# A nanobody against a lipocalin-like domain

The binder covers a surface of mixed strands and loops on a lipocalin-like domain-containing protein from an Alphaproteobacteria bacterium, where aromatic and aliphatic side chains lie among charged ones. All structures and outcomes here are computed predictions, with no binding measured.

Target sequence: MGIKLEELDGRYEIRSETSDGGPYRINGDGVTEVKDGRTYRKDQNGFIWESRFSISGKDKIMLESTLDPSLADEDFFIKDNKNNLTREKVTYKGELIVREERGRLVLRGEIKHGIVTTRITMTRINA

Starting nanobody: QVKLEESGGGSVQTGGSLRLTCAASGRNVSKYAKGWFRQAPGKEREFVSGITNRGIPIGYADSVKGRFTISRDNAKNTVDLQMNSLKPEDTAIYYCAALEQETPWLFIGYKVYWGQGTQVTVSS

Predicted starting complex, target first:
């Protein structure tokens, strides 16, 4: 089954857990809208998350996420891919596997952030 | 409620060494990652080095790698920055920092709490 970019549109429930080399810890759950292969979110601290999907294989997509701290309070920093702390925006990449599970589109994979690994599952909320 | 107190700053000639110490106090101070930032005149504050609550260095800015070493003593609640082979471009106010992790960005995002800063001056 070959997936097309426009077939990713919709609302997704996101579940993730993260490790820095030790035990994985659950992040908070979330919901996001994917439109035209893109997501956008400004969080409560003023950070801007922008993500872009691209097709990388038959059942594979590449997720490219940019975290921009520039609108956040000057006391907030993010870890870059060299494990340094910065106020510059940083781009993270990961490949997700696309499956249809019980009639729902499910995207599953890992994203690397320097020494940090985030396991992510995105499940499309039905129409 | 984190209180950070830097010491060890001062003046030194090029090639010299200084050791900065940050004493931390307050609730749950041993759980924080800690680090050092610096601000040279006319420049933005920049990350120098950090260290996890488990004592593992987070990183070193490219400009200080091989010359600076970060360490911590959880029994004393101190974090040290050993600065060797100092250069005039290391002249800056050095700030101790406590790094509070932010959910949902576990291990990626940090709220930073600052000390008052200590001046380091390196003359030619």
């Amino acid at each position: 089954m070959g997936i097309k970019l426009e077939e990713l549109d919709g609302r997704y429930e996101i579940r993730s857990e993260t490790s820095d080399g030790g035990p994985y810890r659950i992040n908070g759950d979330g919901v996001t809208e994917v439109k035209d292969g893109r997501t956008y979110r400004k969080d409560q601290n003023g950070f801007i998350w922008e993500s872009r999907f691209s097709i990388s294989g038959k059942d594979k997509i590449m997720l490219e996420s940019t975290l921009d701290p520039s609108l956040a309070d000057e006391d907030f920093f993010i870890k870059d891919n060299k494990n340094n702390l910065t106020r510059e925006k940083v781009t993270y990449k990961g490949e997700l596997i696309v499956r249809e599970e019980r009639g729902r589109l499910v995207l599953r994979g890992e994203i690397k952030h320097g020494i940090v690994t985030t396991r992510i599952t995105m499940t499309r909320i039905n129409a | 409620q984190v209180k950070l107190e830097e010491s060890g700053g001062g003046s030194v000639q090029t090639g010299g060494s200084l050791r900065l110490t940050c004493a931390a106090s307050g609730r749950n101070v041993s759980k924080y990652a800690k680090g050092w930032f610096r601000q040279a005149p006319g420049k933005e504050r920049e990350f120098v080095s950090g260290i996890t609550n488990r004592g593992i260095p987070i990183g070193y800015a490219d400009s200080v790698k091989g010359r600076f070493t970060i360490s911590r003593d959880n029994a004393k609640n101190t974090v040290d920055l050993q600065m060797n082979s100092l250069k005039p471009e290391d002249t800056a106010i050095y700030y101790c920092a406590a790094l509070e992790q932010e959910t949902p960005w576990l291990f990626i995002g940090y709220k930073v709490y600052w000390g008052q800063g200590t001046q380091v001056t390196v003359s030619s």

Numbering is sequential along each chain, not by an antibody scheme. At the start, the binder's CDR3 residues I108, Y110 and V112 form backbone hydrogen bonds with target K79, F77 and D75. Binder framework residues cover target F77 and L85, and CDR2 residue R54 forms a salt bridge with target D20. Each step mutates the template, meaning the best design so far.

## 1. W105P

With W105P, the modelled complex seems more tightly bound. In CDR3, tryptophan hydrogen-bonds to target D43 and lies against target F47 and W49. Proline gives up D43 but keeps both aromatics. Binder E102 leaves target F76 for a salt bridge with R25, while the backbones of binder P104 and L106 bond to target N45 and N27. Proline restricts the backbone, which may favor this loop shape. The variant becomes the template.

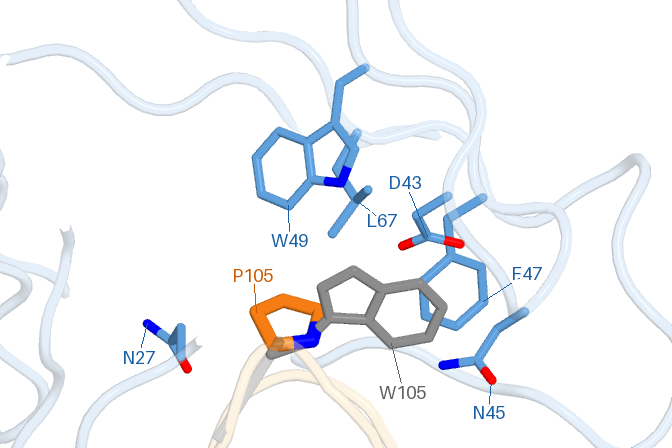
W105P near target D43, F47 and W49, with the old side chain gray, the new one orange and target residues blue. Here and below, any dashes link polar atoms that lie close in one sampled model; the text follows the consensus of the predictions, so the two can differ.

## 2. I108V

The I108V variant is likely to bind far less avidly than the template. Isoleucine in CDR3 touches target V116 and shares a backbone hydrogen bond with K79. Valine holds no lasting contact, the pose shifts, and binder E102 and P104 lose their links to target R25 and N45. The contacts do not reveal why one carbon matters so much. I108 stays.

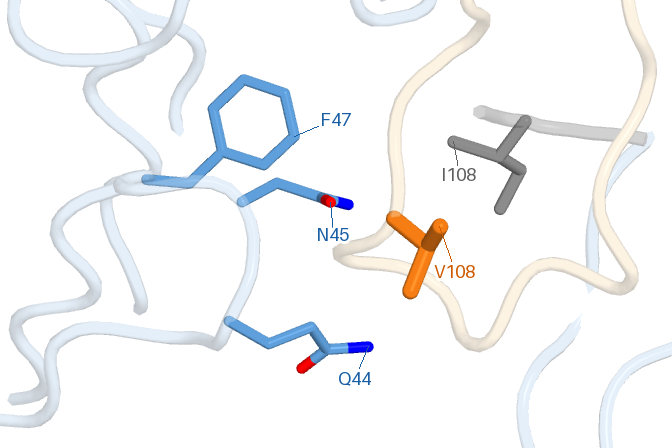
I108V near target Q44, N45 and F47, with the old binder laid onto the new pose.

## 3. T103L

With T103L, the binder is predicted to bind about as tightly. Threonine in CDR3 only grazes target N45, whereas leucine rests against N45, F47 and F76. However, binder F107 loses its backbone hydrogen bond to target K79, which may cancel the added hydrophobic contact. The template is unchanged.

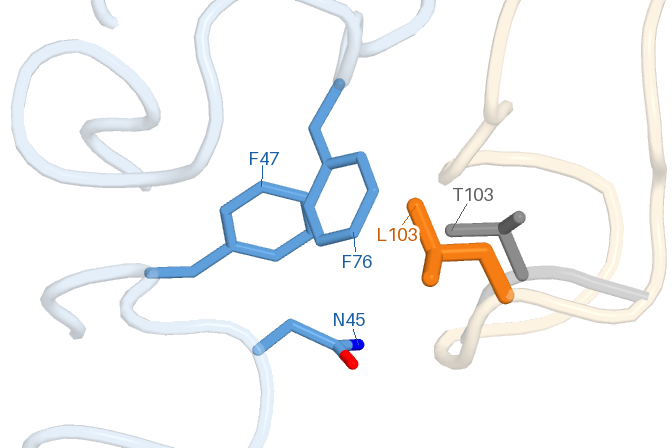
T103L beside target N45, F47 and F76.

## 4. F107G and I108V

Together, F107G and I108V yield a binder expected to grip less firmly. The CDR3 phenylalanine spreads over target T18, S19, D20, R25 and V116, while glycine merely brushes T18 and N27. This time V108 keeps the backbone bond to target K79 and reaches Y92 and H113. The penalty is smaller than for I108V alone, so glycine's flexibility may help the loop accommodate valine. Neither mutation is kept.

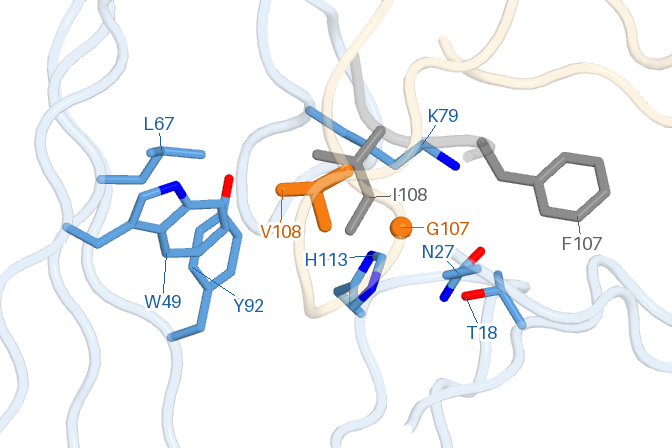
F107G and I108V among target T18, N27, K79, Y92 and H113.

## 5. Y110F

For this binder, Y110F is predicted to hinder binding severely. Phenylalanine preserves this CDR3 position's backbone bond to target F77 and its contact with L85, and adds K79. Further back in the loop, binder E102, P104 and P105 lose target R25, N45 and F47, respectively. The hydroxyl seems to matter, although the template's contacts show no partner for it. Y110 stays.

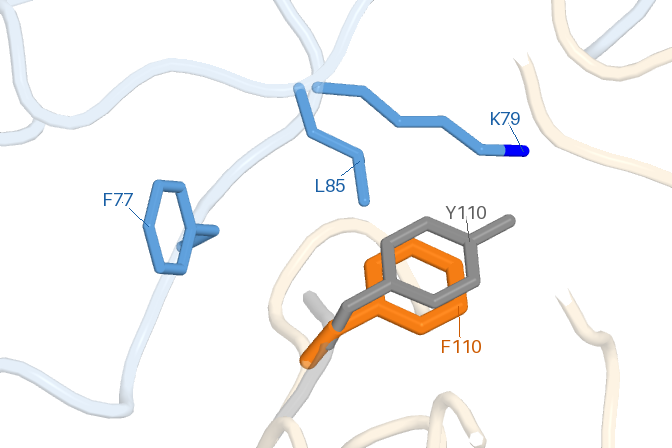
Y110F beside target F77, K79 and L85.

## 6. R54N and L106H

With R54N and L106H, the computed complex seems much more loosely bound. Neutral asparagine in CDR2 cannot reproduce the salt bridge to target D20. In CDR3, leucine's contacts with target R25 and N27 give way to histidine's with D43 and Q44, including a hydrogen bond to D43. The pose moves, and the blame cannot be divided between the mutations. Both are dropped.

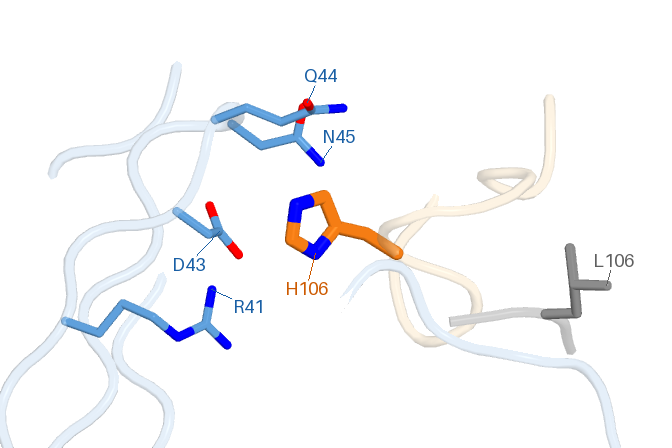
L106H near target R41, D43, Q44 and N45, with the old binder laid onto the new pose.

## 7. Y110R

The Y110R variant is likely to bind much less avidly than the template. Arginine touches target F76 but loses the backbone bond to F77 and the contact with L85. As the pose shifts, binder framework residue F37 also leaves target L85. Taken with Y110F, this suggests that the site wants both tyrosine's ring and its hydroxyl. Tyrosine remains.

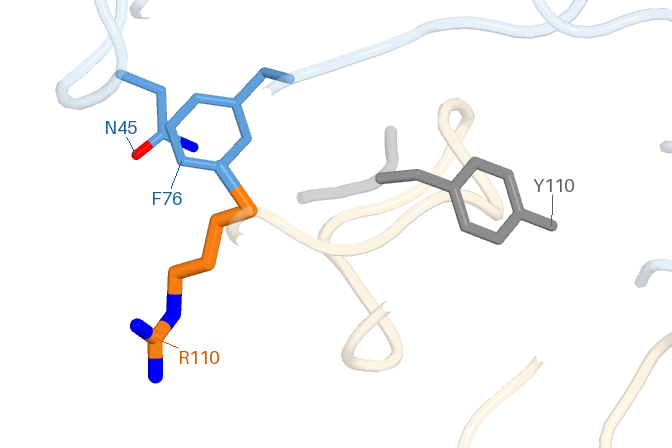
Y110R near target N45 and F76, with the old binder laid onto the new pose.

## 8. G59N

With G59N, the binder appears in the model to bind far less tightly. Glycine in CDR2 skims target N83 and N84. Asparagine sits against N83 and hydrogen-bonds to N84 and the K82 backbone. Yet the salt bridges to target D20 and R25 disappear, and binder E44 comes near the like-charged target E88. Making room for a side chain may cost more than its new bonds return. G59 is retained.

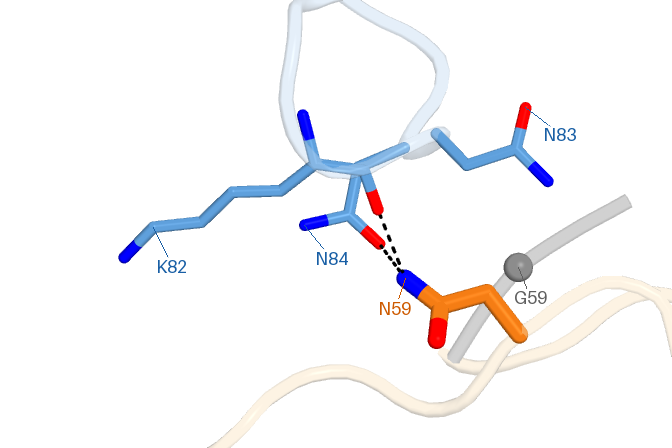
G59N beside target K82, N83 and N84.

## 9. P105V and V112W

P105V with V112W yields a binder predicted to grip far less firmly. In the template's CDR3, P105 meets target F47 and W49, while V112 lies against F77 and bonds to the D75 backbone. The variant cannot be placed reliably, so its contacts are unknown. A looser loop, tryptophan's bulk or both could be responsible. The template stands.

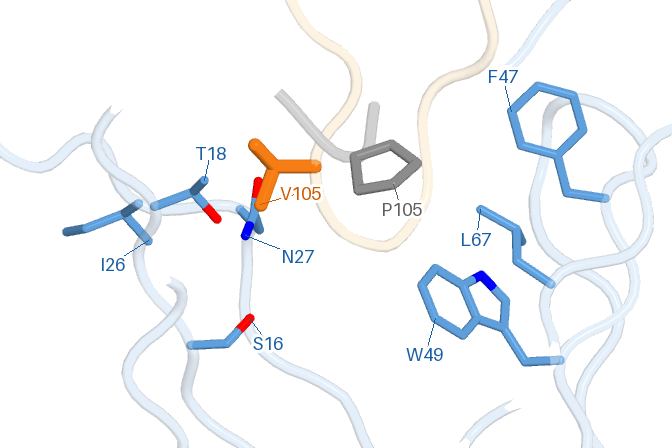
P105V near target N27, F47 and W49, with the variant laid onto the earlier design's pose.

## 10. I58Y

I58Y is predicted to hinder binding greatly. Isoleucine in CDR2 makes only glancing contact with target K79 and N83, and tyrosine presses against both. The pose shifts, however, and the links to target D20 and N45 are lost along with binder E102's salt bridge. The rigid ring may fit only by displacing the binder. The mutation is discarded.

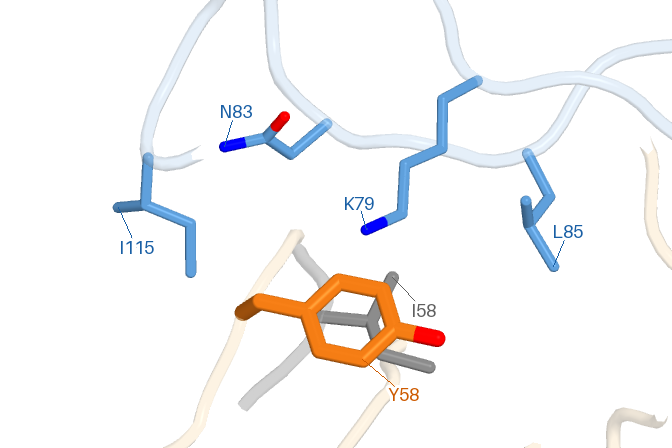
I58Y near target K79, N83 and L85.

## 11. K111P

With K111P, the modelled complex seems far more loosely bound, and no reliable placement emerges. Lysine rests on target F76, between the CDR3 residues that bond to the backbone of F77 and D75. Proline lacks an amide hydrogen and fits poorly within an extended strand, so it plausibly disrupts this pairing. K111 stays.

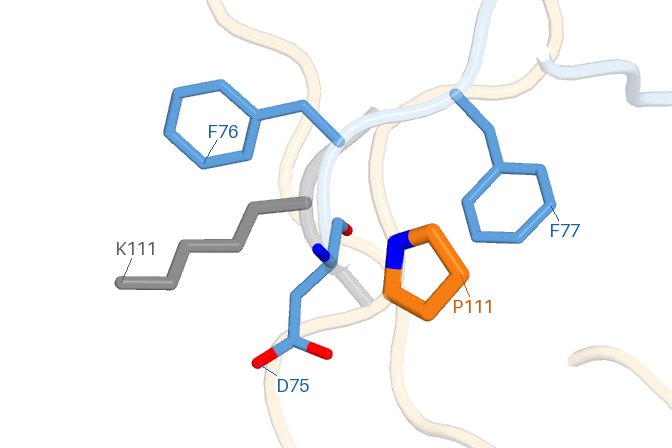
K111P near target D75, F76 and F77, with the variant laid onto the earlier design's pose.

## 12. V112Y

The V112Y variant is likely to bind far less avidly than the template. Valine touches target F77 and bonds to the D75 backbone, but with tyrosine the binder's position is too uncertain to assign contacts. Binder F37 and W114 also lie against F77, so there may be little room for another ring, a reading consistent with step 9. The template is unchanged.

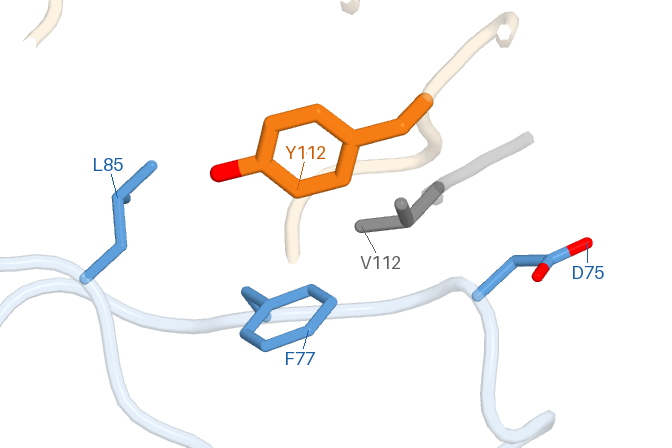
V112Y near target D75, F77 and L85.

## 13. I58M and G109L

With I58M and G109L, the binder is predicted to bind more tightly. Methionine in CDR2, like isoleucine, only brushes target K79 and N83. In CDR3, glycine hardly reaches the target, whereas leucine settles against its F47 and F76. The pose shifts, with binder Q101 hydrogen-bonding to target R25 and binder T103 to the I26 backbone. The salt bridges from binder R54 and E102 are lost, so they are evidently dispensable in this arrangement. Covering the aromatics is a plausible source of the gain, but neither mutation is tried alone. Both enter the template.

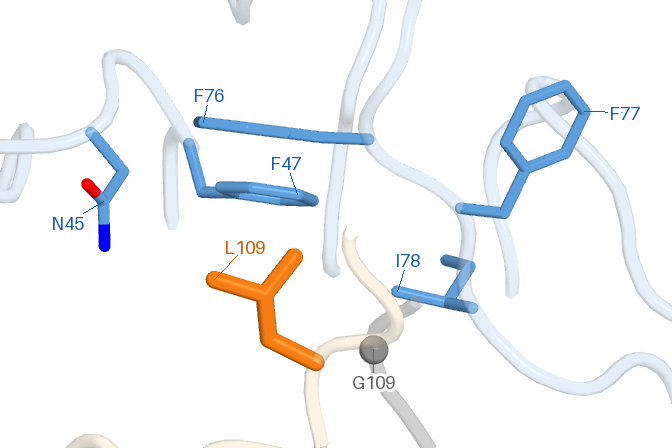
G109L among target N45, F47, F76, F77 and I78.

## 14. E102L and I108W

E102L with I108W yields a binder expected to grip about as firmly. In the template's new pose, E102 only skims target N45, and leucine finds no steady partner. I108 now lies on target T18 and D20, and tryptophan extends that contact to S19 and R25. Hydrogen bonds from CDR3 to target I26 and N27 are lost, perhaps offsetting the extra coverage. Neither mutation is carried forward.

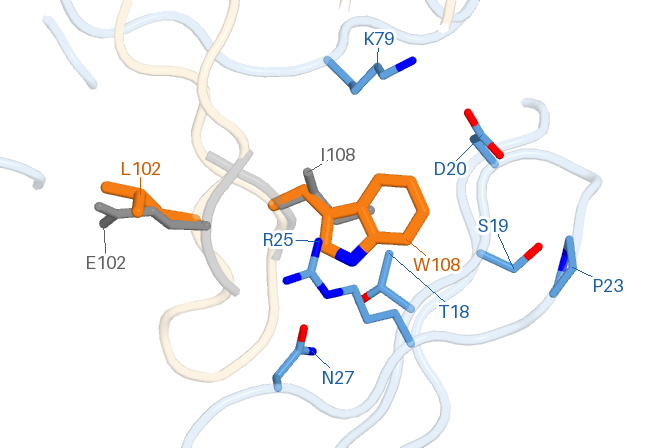
E102L and I108W near target T18, S19, D20, R25 and N27.

## 15. V112A

For this binder, V112A is predicted to help binding. Alanine keeps both the backbone bond to target D75 and the contact with F77, so the contacts alone do not explain the gain. Given the earlier results with tyrosine and tryptophan, a smaller side chain may let the backbones pair more comfortably. The mutation is kept.

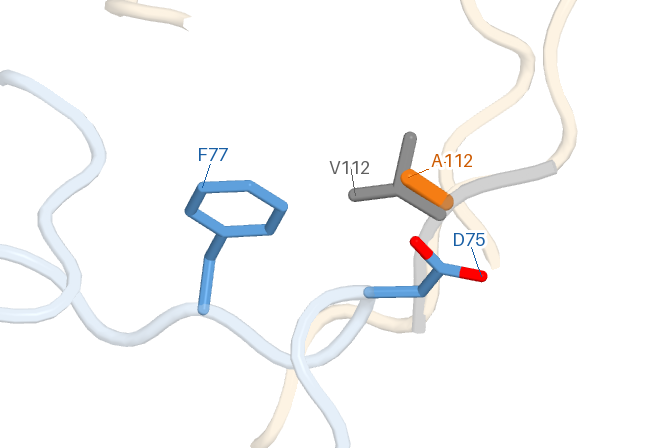
V112A beside target D75 and F77.

## The resulting design

The best design carries I58M, W105P, G109L and V112A. Its interface is confidently modelled, and it is predicted to bind far better than the starting nanobody.

Final sequence: QVKLEESGGGSVQTGGSLRLTCAASGRNVSKYAKGWFRQAPGKEREFVSGITNRGIPMGYADSVKGRFTISRDNAKNTVDLQMNSLKPEDTAIYYCAALEQETPPLFILYKAYWGQGTQVTVSS

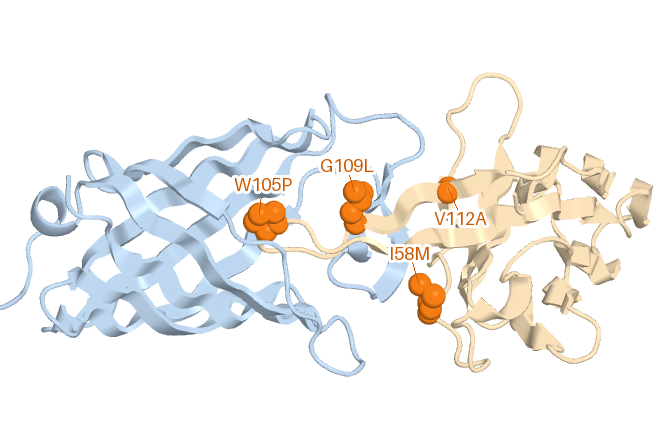
The whole final complex, with the target pale blue, the binder pale orange and side chains that differ from the start as orange spheres.

## What the target favors

The predictions favor a CDR3 that pairs with the backbone of target D75 and F77. Along that stretch they prefer a small residue at binder position 112, no proline at 111 and tyrosine at 110, which hydrogen-bonds to target D20 in the final model.

The target's hydrophobic surface is best met by nonpolar side chains. Binder L109 covers target F47 and F76, binder F107 meets target F47, W49, L67 and I78, and binder L106 reaches target I14, W49 and I120. Proline is favored over tryptophan at 105, probably for loop shape, since it ends up by target G28 to G30, away from the aromatics.

Around this core, binder Q101, T103 and P104 hydrogen-bond to target R25 through G28. The binder's framework residues F37, F47 and W114 cover target F77 and L85, and binder D62 forms a salt bridge with target K82.

On the templates tried, the predictions disfavor aromatics at binder positions 58 and 112, asparagine in place of G59, valine at 108, and phenylalanine or arginine at 110. Added local contacts often bring no gain, so each is best weighed against what the rest of the interface gives up.